Scientist: How does a nanobody grip a helical surface where leucine, isoleucine and aromatic side chains lie among charged ones? That is the problem posed by this phage gp6-like head-tail connector protein from Dysosmobacter.

The target is MALTDERRESLLAYCNLTELADDPEVKLLIPIFYAGTVGYMEGAGVTRSESDANRAALYDLCVNAMVLDAWDNRDTKEPVSQAAENPAFRRSLNQLKRTEPAVSDSDT

The starting nanobody is EVQLVESGGGLVQAGGSLRLSCAASGFTYGILAAYWYRQAPGKEREWVAAINLFGLTVYADSVKGRFTISRDNSKNTVYLQMNSLKPEDTAVYYCNVLSDPPAFGFKRYWGQGTQVTVSS

Backbone model:
Amino acid sequence: MALTDERRESLLAYCNLTELADDPEVKLLIPIFYAGTVGYMEGAGVTRSESDANRAALYDLCVNAMVLDAWDNRDTKEPVSQAAENPAFRRSLNQLKRTEPAVSDSDT
Amino acid sequence: EVQLVESGGGLVQAGGSLRLSCAASGFTYGILAAYWYRQAPGKEREWVAAINLFGLTVYADSVKGRFTISRDNSKNTVYLQMNSLKPEDTAVYYCNVLSDPPAFGFKRYWGQGTQVTVSS
């Protein structure tokens, strides 16, 4: 899933990076962290809803939290994921996993 | 086990060129971003250039127009072409790679470094 300009703007705002939107490191890393995070969500069996605004918002919050965590730890040799240990993040991700529509439902 | 090995350093006259290589092995997931850093004696390590998996390249102001970073995914190798070298480019050059392991999080790996010496 490509990072649109609108999504990037909201993601930068969440990460408190709006004033650094043109910073070379922000331009380099934020799209990478986003893509890796979306890949992680897919591997966890979670997709972004095109029709349920509440699920889409929860998905985006999980992605935001993971990208911020990656950004905060971008220089760490042995990073420890803070998002994976955050109880609010874990609850949100688990809710998405438990409520993910069945494959046949998503085909219709 | 992940390993990064830099090569291609050496002694060169000012105005000359060198091409550094960073060979990555042991990666089961792709390279999301690759970096070159350098550290001159008595100074802090500084960033030089970077490339991400989408092909975006960024450079420190001190090397723009002279250095070019590239990658060859088929060989899991990152390159730094250094042209118009100056004595102030003398340093140990380090490769750094950002990868996306499956468990969660992003992980950086460092190479051992290769010496570049530019004589006047």
């Amino acid at each position: 899933m490509a990072l649109t300009d609108e999504r990037r703007e909201s993601l930068l705002a969440y990460c408190n990076l709006t004033e650094l939107a043109d910073d070379p490191e922000v331009k380099l890393l934020i799209p990478i962290f986003y893509a890796g995070t979306v890949g992680y969500m897919e591997g966890a069996g979670v997709t972004r809803s095109e029709s349920d605004a509440n699920r889409a918002a929860l998905y985006d919050l999980c992605v935001n939290a993971m990208v911020l965590d990656a950004w905060d730890n971008r220089d760490t040799k042995e990073p420890v994921s803070q998002a994976a240990e955050n109880p609010a993040f874990r609850r949100s991700l688990n809710q998405l996993k438990r409520t993910e529509p069945a494959v046949s439902d998503s085909d219709t | 086990e992940v390993q990064l090995v830099e090569s291609g350093g050496g002694l060169v006259q000012a105005g000359g060129s060198l091409r550094l290589s960073c060979a990555a092995s042991g990666f089961t997931y792709g390279i999301l971003a690759a970096y070159w850093y350098r550290q001159a004696p008595g100074k802090e390590r500084e960033w030089v250039a970077a490339i991400n998996l989408f092909g975006l390249t960024v450079y420190a102001d001190s090397v723009k127009g002279r250095f070019t970073i590239s990658r060859d995914n088929s060989k899991n190798t990152v390159y730094l072409q250094m042209n118009s070298l100056k004595p102030e480019d003398t340093a140990v050059y380090y490769c750094n790679v950002l990868s996306d392991p499956p468990a969660f999080g992003f992980k950086r790996y460092w190479g051992q470094g290769t010496q570049v010496t530019v004589s006047s």

Colleague: Burying nonpolar surface generally helps, provided polar groups are not stranded without partners. All structures here are computed, as is every verdict on binding. Numbering runs sequentially along each chain, not by an antibody scheme. Each round mutates the parent, the best nanobody so far.

Scientist: What do N52→I and L56→H in CDR2, with A103→V in CDR3, do?

Colleague: The variant is predicted to bind worse, with no reliable pose. The parent's N52 hydrogen-bonds to the backbone of target L28, which an isoleucine side chain cannot do. Binder L56 rests on target K27, while A103 has no steady partner. The lost bond is a plausible cause.

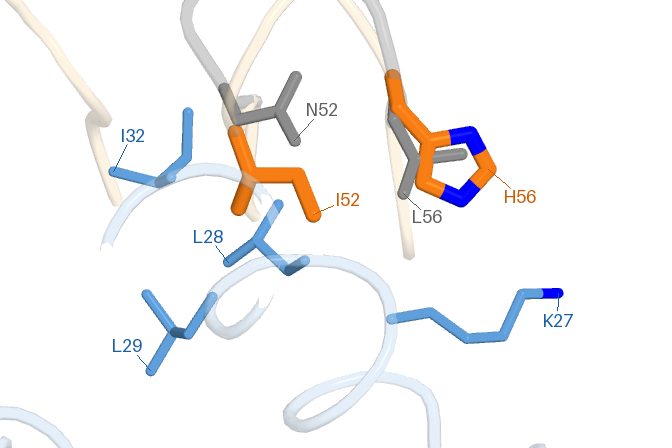
N52→I and L56→H overlaid on the parent's pose near target K27, L28 and I32, with old side chains gray, new ones orange and target residues blue. Each close-up shows one of several predicted models, with close polar atoms joined by dashes; the text follows the consensus of the predictions, so the two can differ.

Scientist: And F54→N with F104→G?

Colleague: A predicted loss, again without a dependable pose. Binder F54 covers target P31, I32 and A35, and binder F104 lies against target Y40 and M66. Removing both rings probably sacrifices much nonpolar burial.

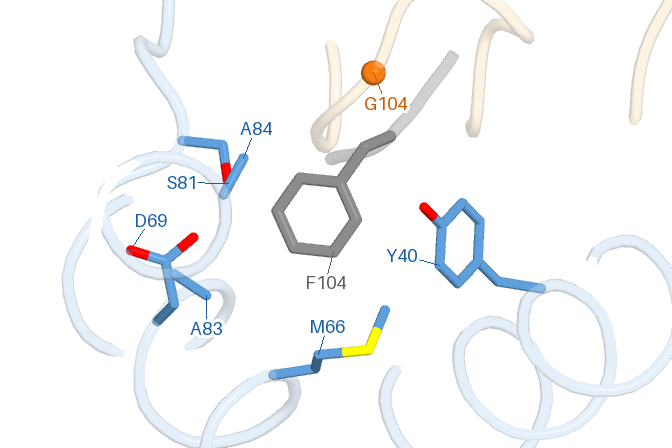
F104→G overlaid on the parent's pose near target Y40 and M66.

Scientist: What about Y35→I in CDR1 and R108→E in CDR3?

Colleague: Predicted binding is weaker, and the placement uncertain. The parent's Y35 touches target L28, and its R108 hydrogen-bonds to the backbone of target R74. Glutamate cannot donate that bond and brings negative charge near target D75.

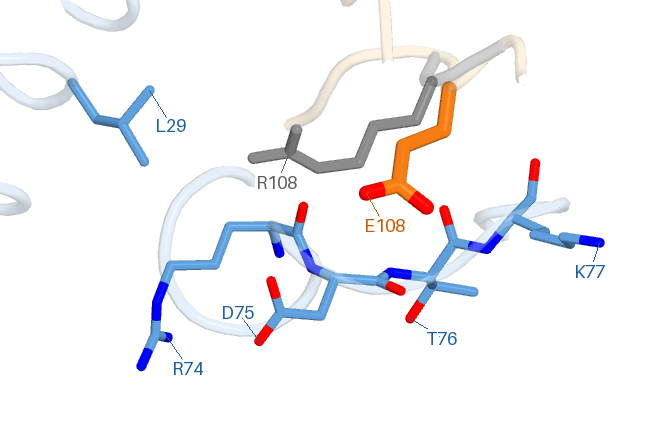
R108→E overlaid on the parent's pose near target R74 and D75.

Scientist: Suppose we take Y35→M, N52→K and F104→I?

Colleague: That is a poorer predicted binder, with no trustworthy pose. It gives up rings that meet target L28, Y40 and M66, plus the asparagine that bonds to the target backbone. Any of these could matter.

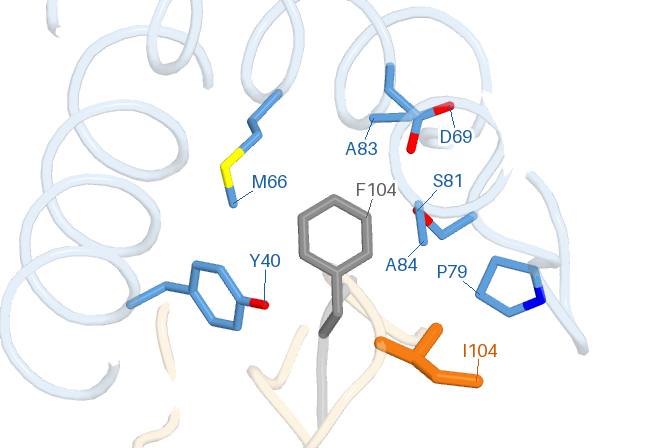
F104→I overlaid on the parent's pose near target Y40 and M66.

Scientist: How do Y35→F, L98→F and G105→Q fare?

Colleague: They bring a large predicted gain and make the new parent. Without its hydroxyl, binder residue 35 reaches target E25 and L29 as well as L28. In CDR3, F98 meets target L29 and R74, whereas leucine met target F33, and Q105 reaches target P79, where glycine had no steady contact. Binder Y37 also gains a hydrogen bond to target E25. The fit seems closer, though the credit is shared.

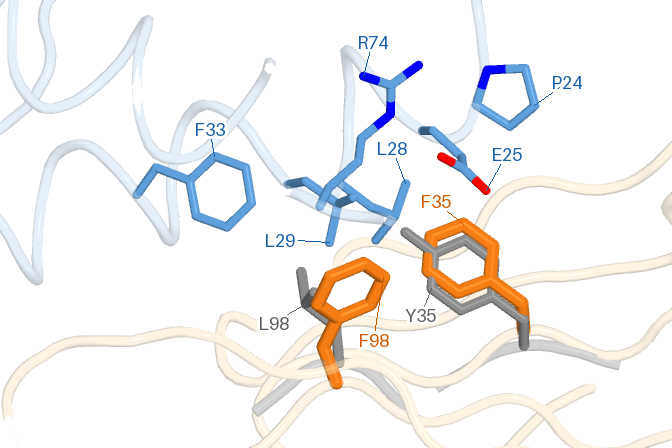
Y35→F and L98→F near target E25, L28, L29 and R74, with the old binder overlaid on the new pose.

Scientist: What follows from F35→G, N52→D and F98→L?

Colleague: The predicted effect is strongly negative, and no convincing pose remains. Both rings that lay against target L29 disappear, and aspartate lacks asparagine's donor for the backbone of target L28.

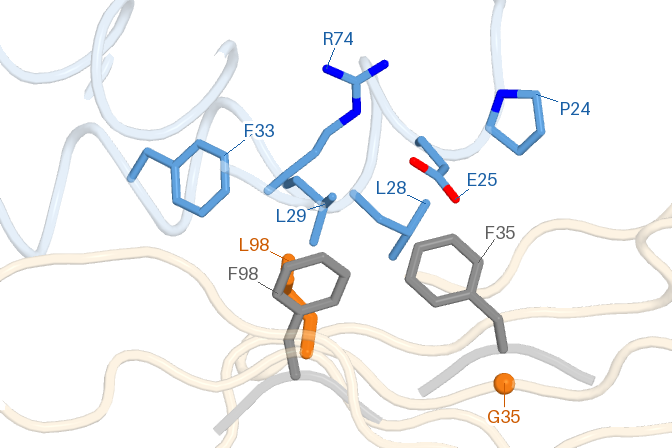
F98→L and F35→G overlaid on the parent's pose near target L28, L29 and R74.

Scientist: And L53→I with P101→I and A103→F?

Colleague: This one is predicted to bind better and becomes the parent. The contacts don't explain why: binder I53 only grazes target I32, which leucine packed against, and positions 101 and 103 have no steady partner before or after.

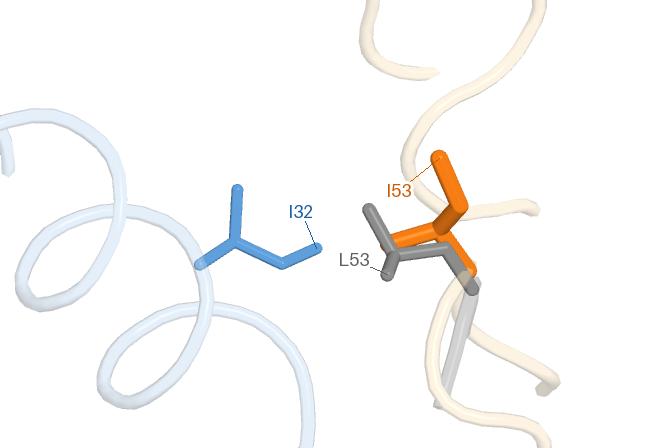
L53→I beside target I32.

Scientist: What happens with N52→Y, Q105→V and R108→H?

Colleague: A large predicted loss, with the pose unresolved. The parent's R108 now forms salt bridges with target E25 and D75, despite the like charge of target R74 nearby. Mostly neutral histidine would replace it poorly. Binder N52's backbone bond and Q105's contact with target P79 are at stake too.

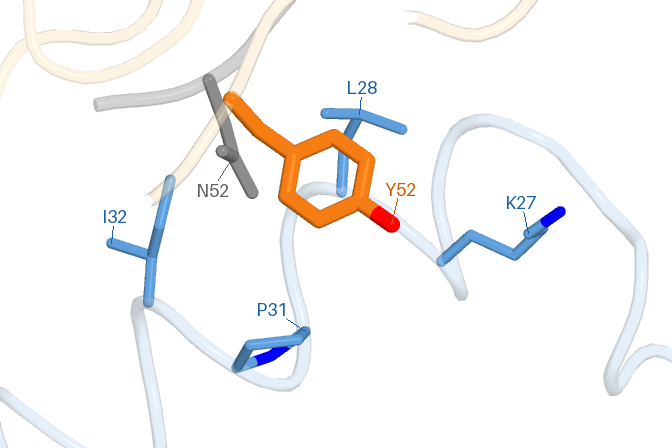
N52→Y overlaid on the parent's pose near target L28 and I32.

Scientist: How about I53→V, F98→W and F104→W?

Colleague: Predicted binding is weaker. Binder V53 still skims target I32. W98 adds target F33 to the phenylalanine's contacts, and W104 adds target Y40 and A70 while keeping G36, T37 and M66. Touching more of the target need not mean fitting it better.

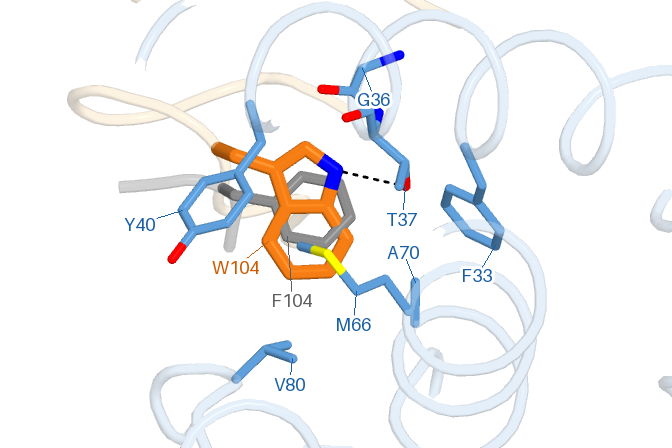
F104→W among target G36, T37, Y40, M66 and A70.

Scientist: Then A33→G, F35→I and I53→T?

Colleague: A much poorer predicted binder. Binder I35 keeps target L28 but loses E25 and L29. Binder G33 no longer brushes target L29, T53 leaves target I32, and binder L56 and V58 come off target L28. Packing along that helix appears to loosen.

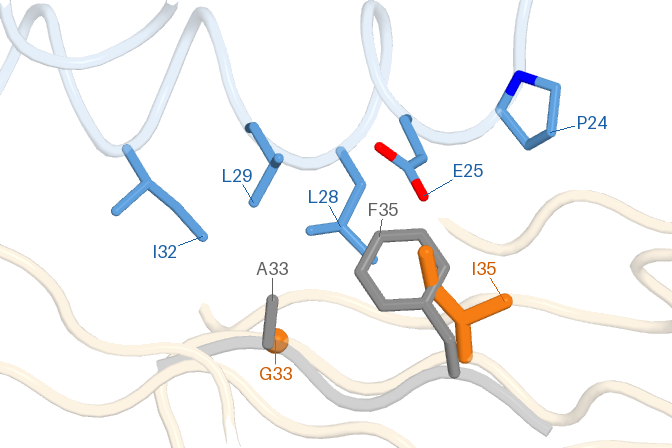
F35→I and A33→G near target E25, L28, L29 and I32.

Scientist: What of L32→D and L56→V?

Colleague: The predicted effect is negative. Binder D32 still contacts target I32, but sets a charge against a hydrocarbon side chain, which may be costly. The shorter V56 keeps target L28 and loses K27.

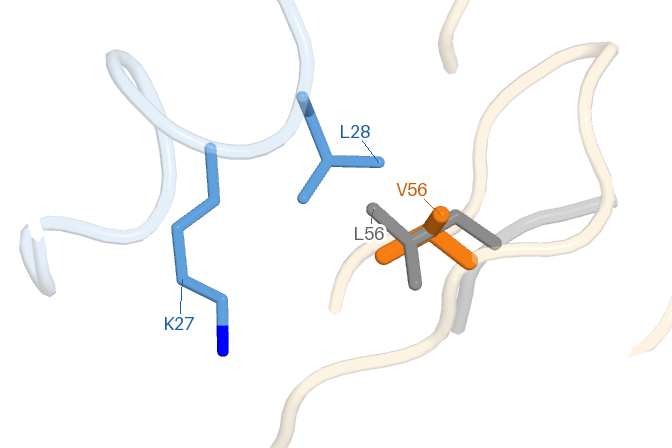
L56→V beside target K27 and L28.

Scientist: And N52→V with V58→M?

Colleague: It is predicted to bind far worse, with no settled pose. Valine at 52 cannot supply the bond to target L28's backbone, and methionine may crowd the spot where binder V58 meets target P24, K27 and L28.

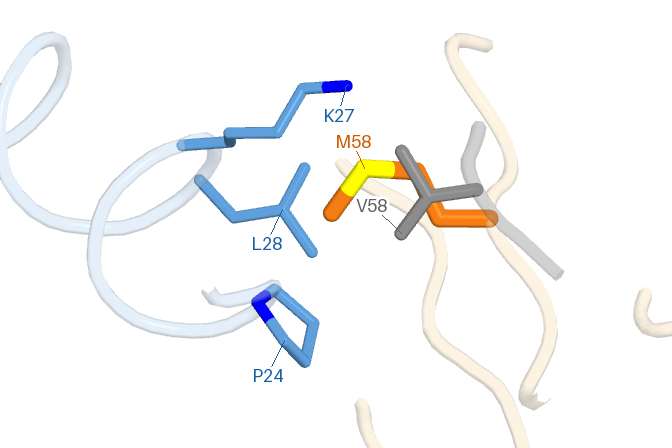
V58→M near target P24, K27 and L28.

Scientist: What do L32→T and F106→V give?

Colleague: A predicted gain, so both carry forward. Binder T32 keeps the contact with target I32. V106 stays on target F33, trading I32 and A70 for R74. Elsewhere, binder I53 settles on target I32, I101 reaches target P79, and F35 exchanges target L29 for P24. Smaller side chains may let the loops seat differently.

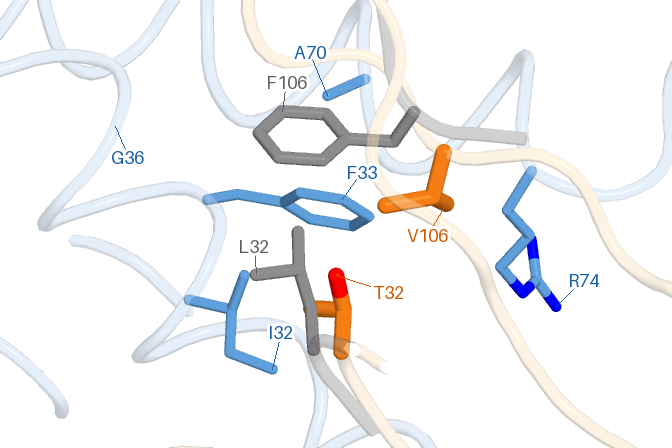
F106→V and L32→T near target I32, F33, A70 and R74.

Scientist: What about V58→L with V106→F?

Colleague: Predicted binding weakens. Binder L58 touches the same residues as valine. F106 returns to target I32 and A70 and leaves R74, while binder Q105 loses a hydrogen bond to target N73 and F104 leaves target G36. The ring may displace its CDR3 neighbours.

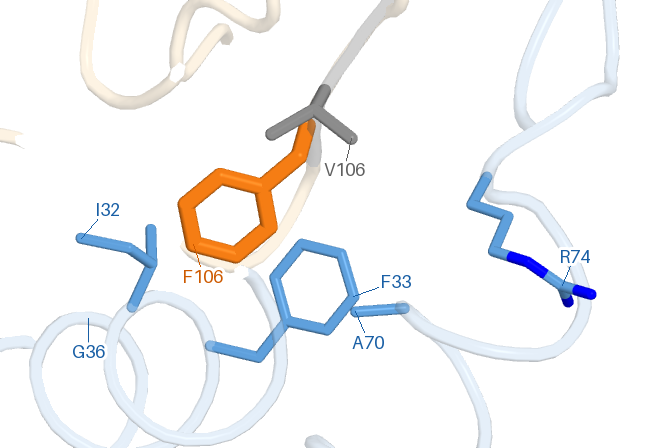
V106→F near target I32, F33, A70 and R74.

Scientist: And A33→V, F35→Y and V106→F?

Colleague: The predicted loss is large. Binder V33 presses on target L28 and L29, where alanine only brushed L29 and I32, but Y35 makes just glancing contact. F106 swaps target R74 for A70, and binder Q105 loses a hydrogen bond to target D69.

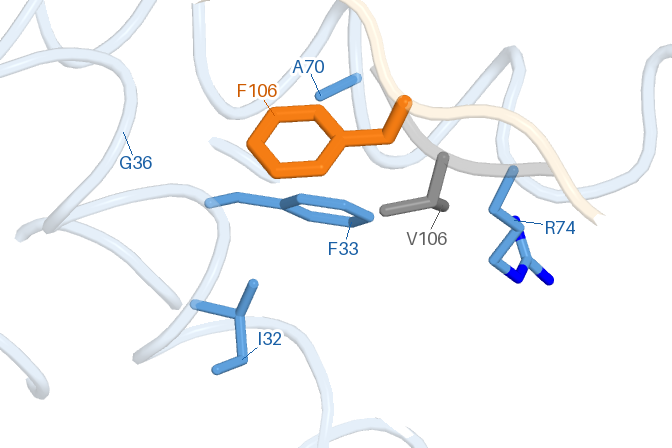
V106→F among target I32, F33, A70 and R74.

Scientist: How do F35→Y, V58→L and V106→F compare?

Colleague: Predicted binding is much weaker. Binder Y35 loses target P24, L58 keeps valine's partners, and F106 trades target R74 for I32. The earlier V58→L and V106→F pair cost less, which implicates the tyrosine. Its hydroxyl may be hard to accommodate.

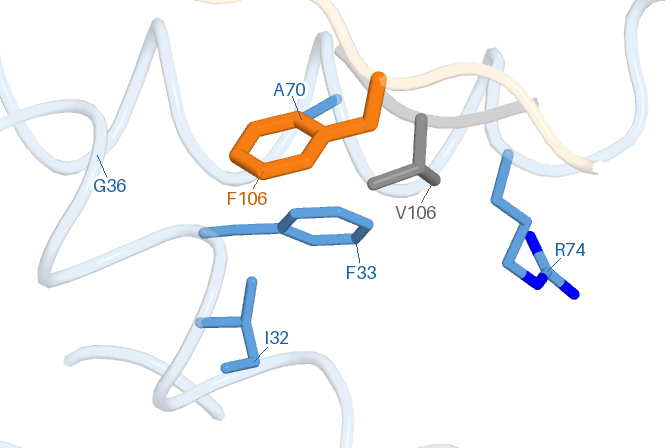
V106→F beside target I32, F33 and R74.

Scientist: What comes of T32→L and A33→V?

Colleague: A poorer predicted binder. Binder L32 meets target I32 as threonine does, and V33 gains target L28 and L29. However, binder F35 loses target L28, N52 loses target I32, and K107 loses target P79. The added bulk may push useful neighbours away.

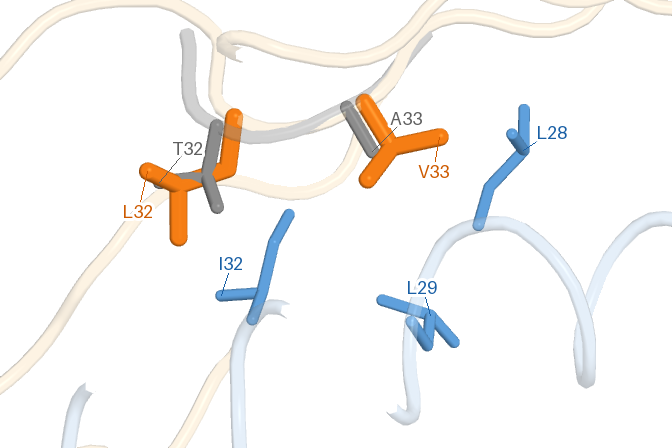
A33→V and T32→L near target L28, L29 and I32.

Scientist: And A34→T, F35→Y and V106→F?

Colleague: The predicted effect is strongly negative. Binder residue 34 has no steady contact either way, and F106 again swaps target R74 for A70. Y35 hydrogen-bonds to target E25 but loses P24, while binder I53 and L56 slip off target I32 and L28. The new bond apparently does not make up for the lost packing.

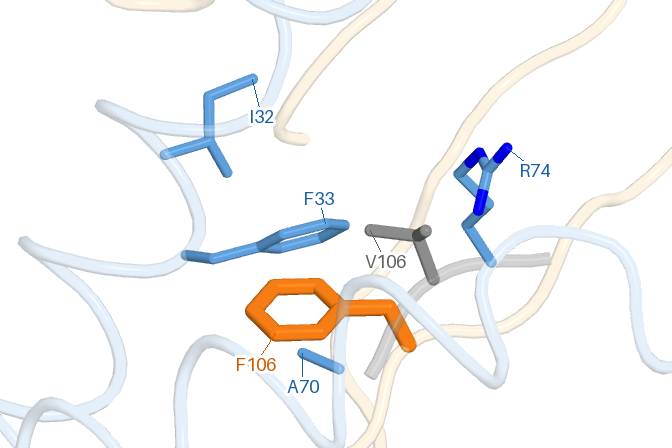
V106→F near target F33, A70 and R74.

Scientist: Which design comes out best?

Colleague: The one carrying L32→T, Y35→F, L53→I, L98→F, P101→I, A103→F, G105→Q and F106→V. It is predicted to bind far better than the start, with moderate confidence in its interface.

Its sequence is EVQLVESGGGLVQAGGSLRLSCAASGFTYGITAAFWYRQAPGKEREWVAAINIFGLTVYADSVKGRFTISRDNSKNTVYLQMNSLKPEDTAVYYCNVFSDIPFFQVKRYWGQGTQVTVSS

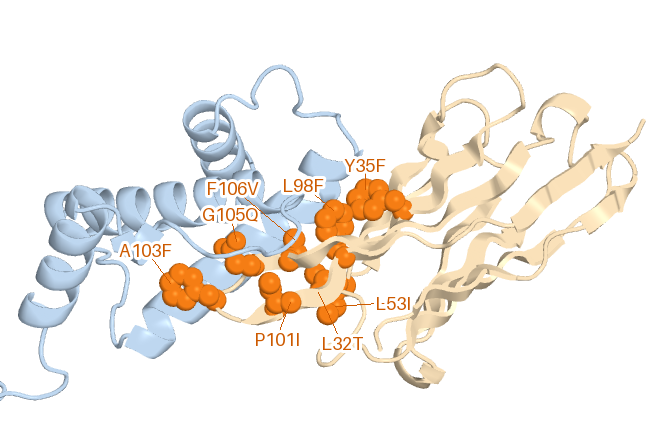
The final complex, with the target pale blue, the binder pale orange and side chains that differ from the start as orange spheres.

Scientist: So what does this target want?

Colleague: The predictions favor close, mostly nonpolar packing along the target helix from P24 to F33. The binder supplies phenylalanines at 35, 54 and 98, aliphatic side chains at 53, 56 and 58, and a small, uncharged threonine at 32. In CDR3, F104 covers target G36, Y40, M66 and A70, F103 joins it on Y40, and compact V106 meets target F33 and R74.

They also favor well-placed polar partners: binder N52 for the backbone of target L28, Q105 for target D69 and N73, K107 for the backbone of target K77, and R108 for target E25 and D75.

Changes to avoid include replacing N52 or R108, tyrosine or a non-aromatic residue at 35, charge at 32, tryptophans at 98 and 104, and extra bulk at 33, 58 or 106. Because mutations come in groups, these are tendencies in the predictions, and few can be pinned on one side chain.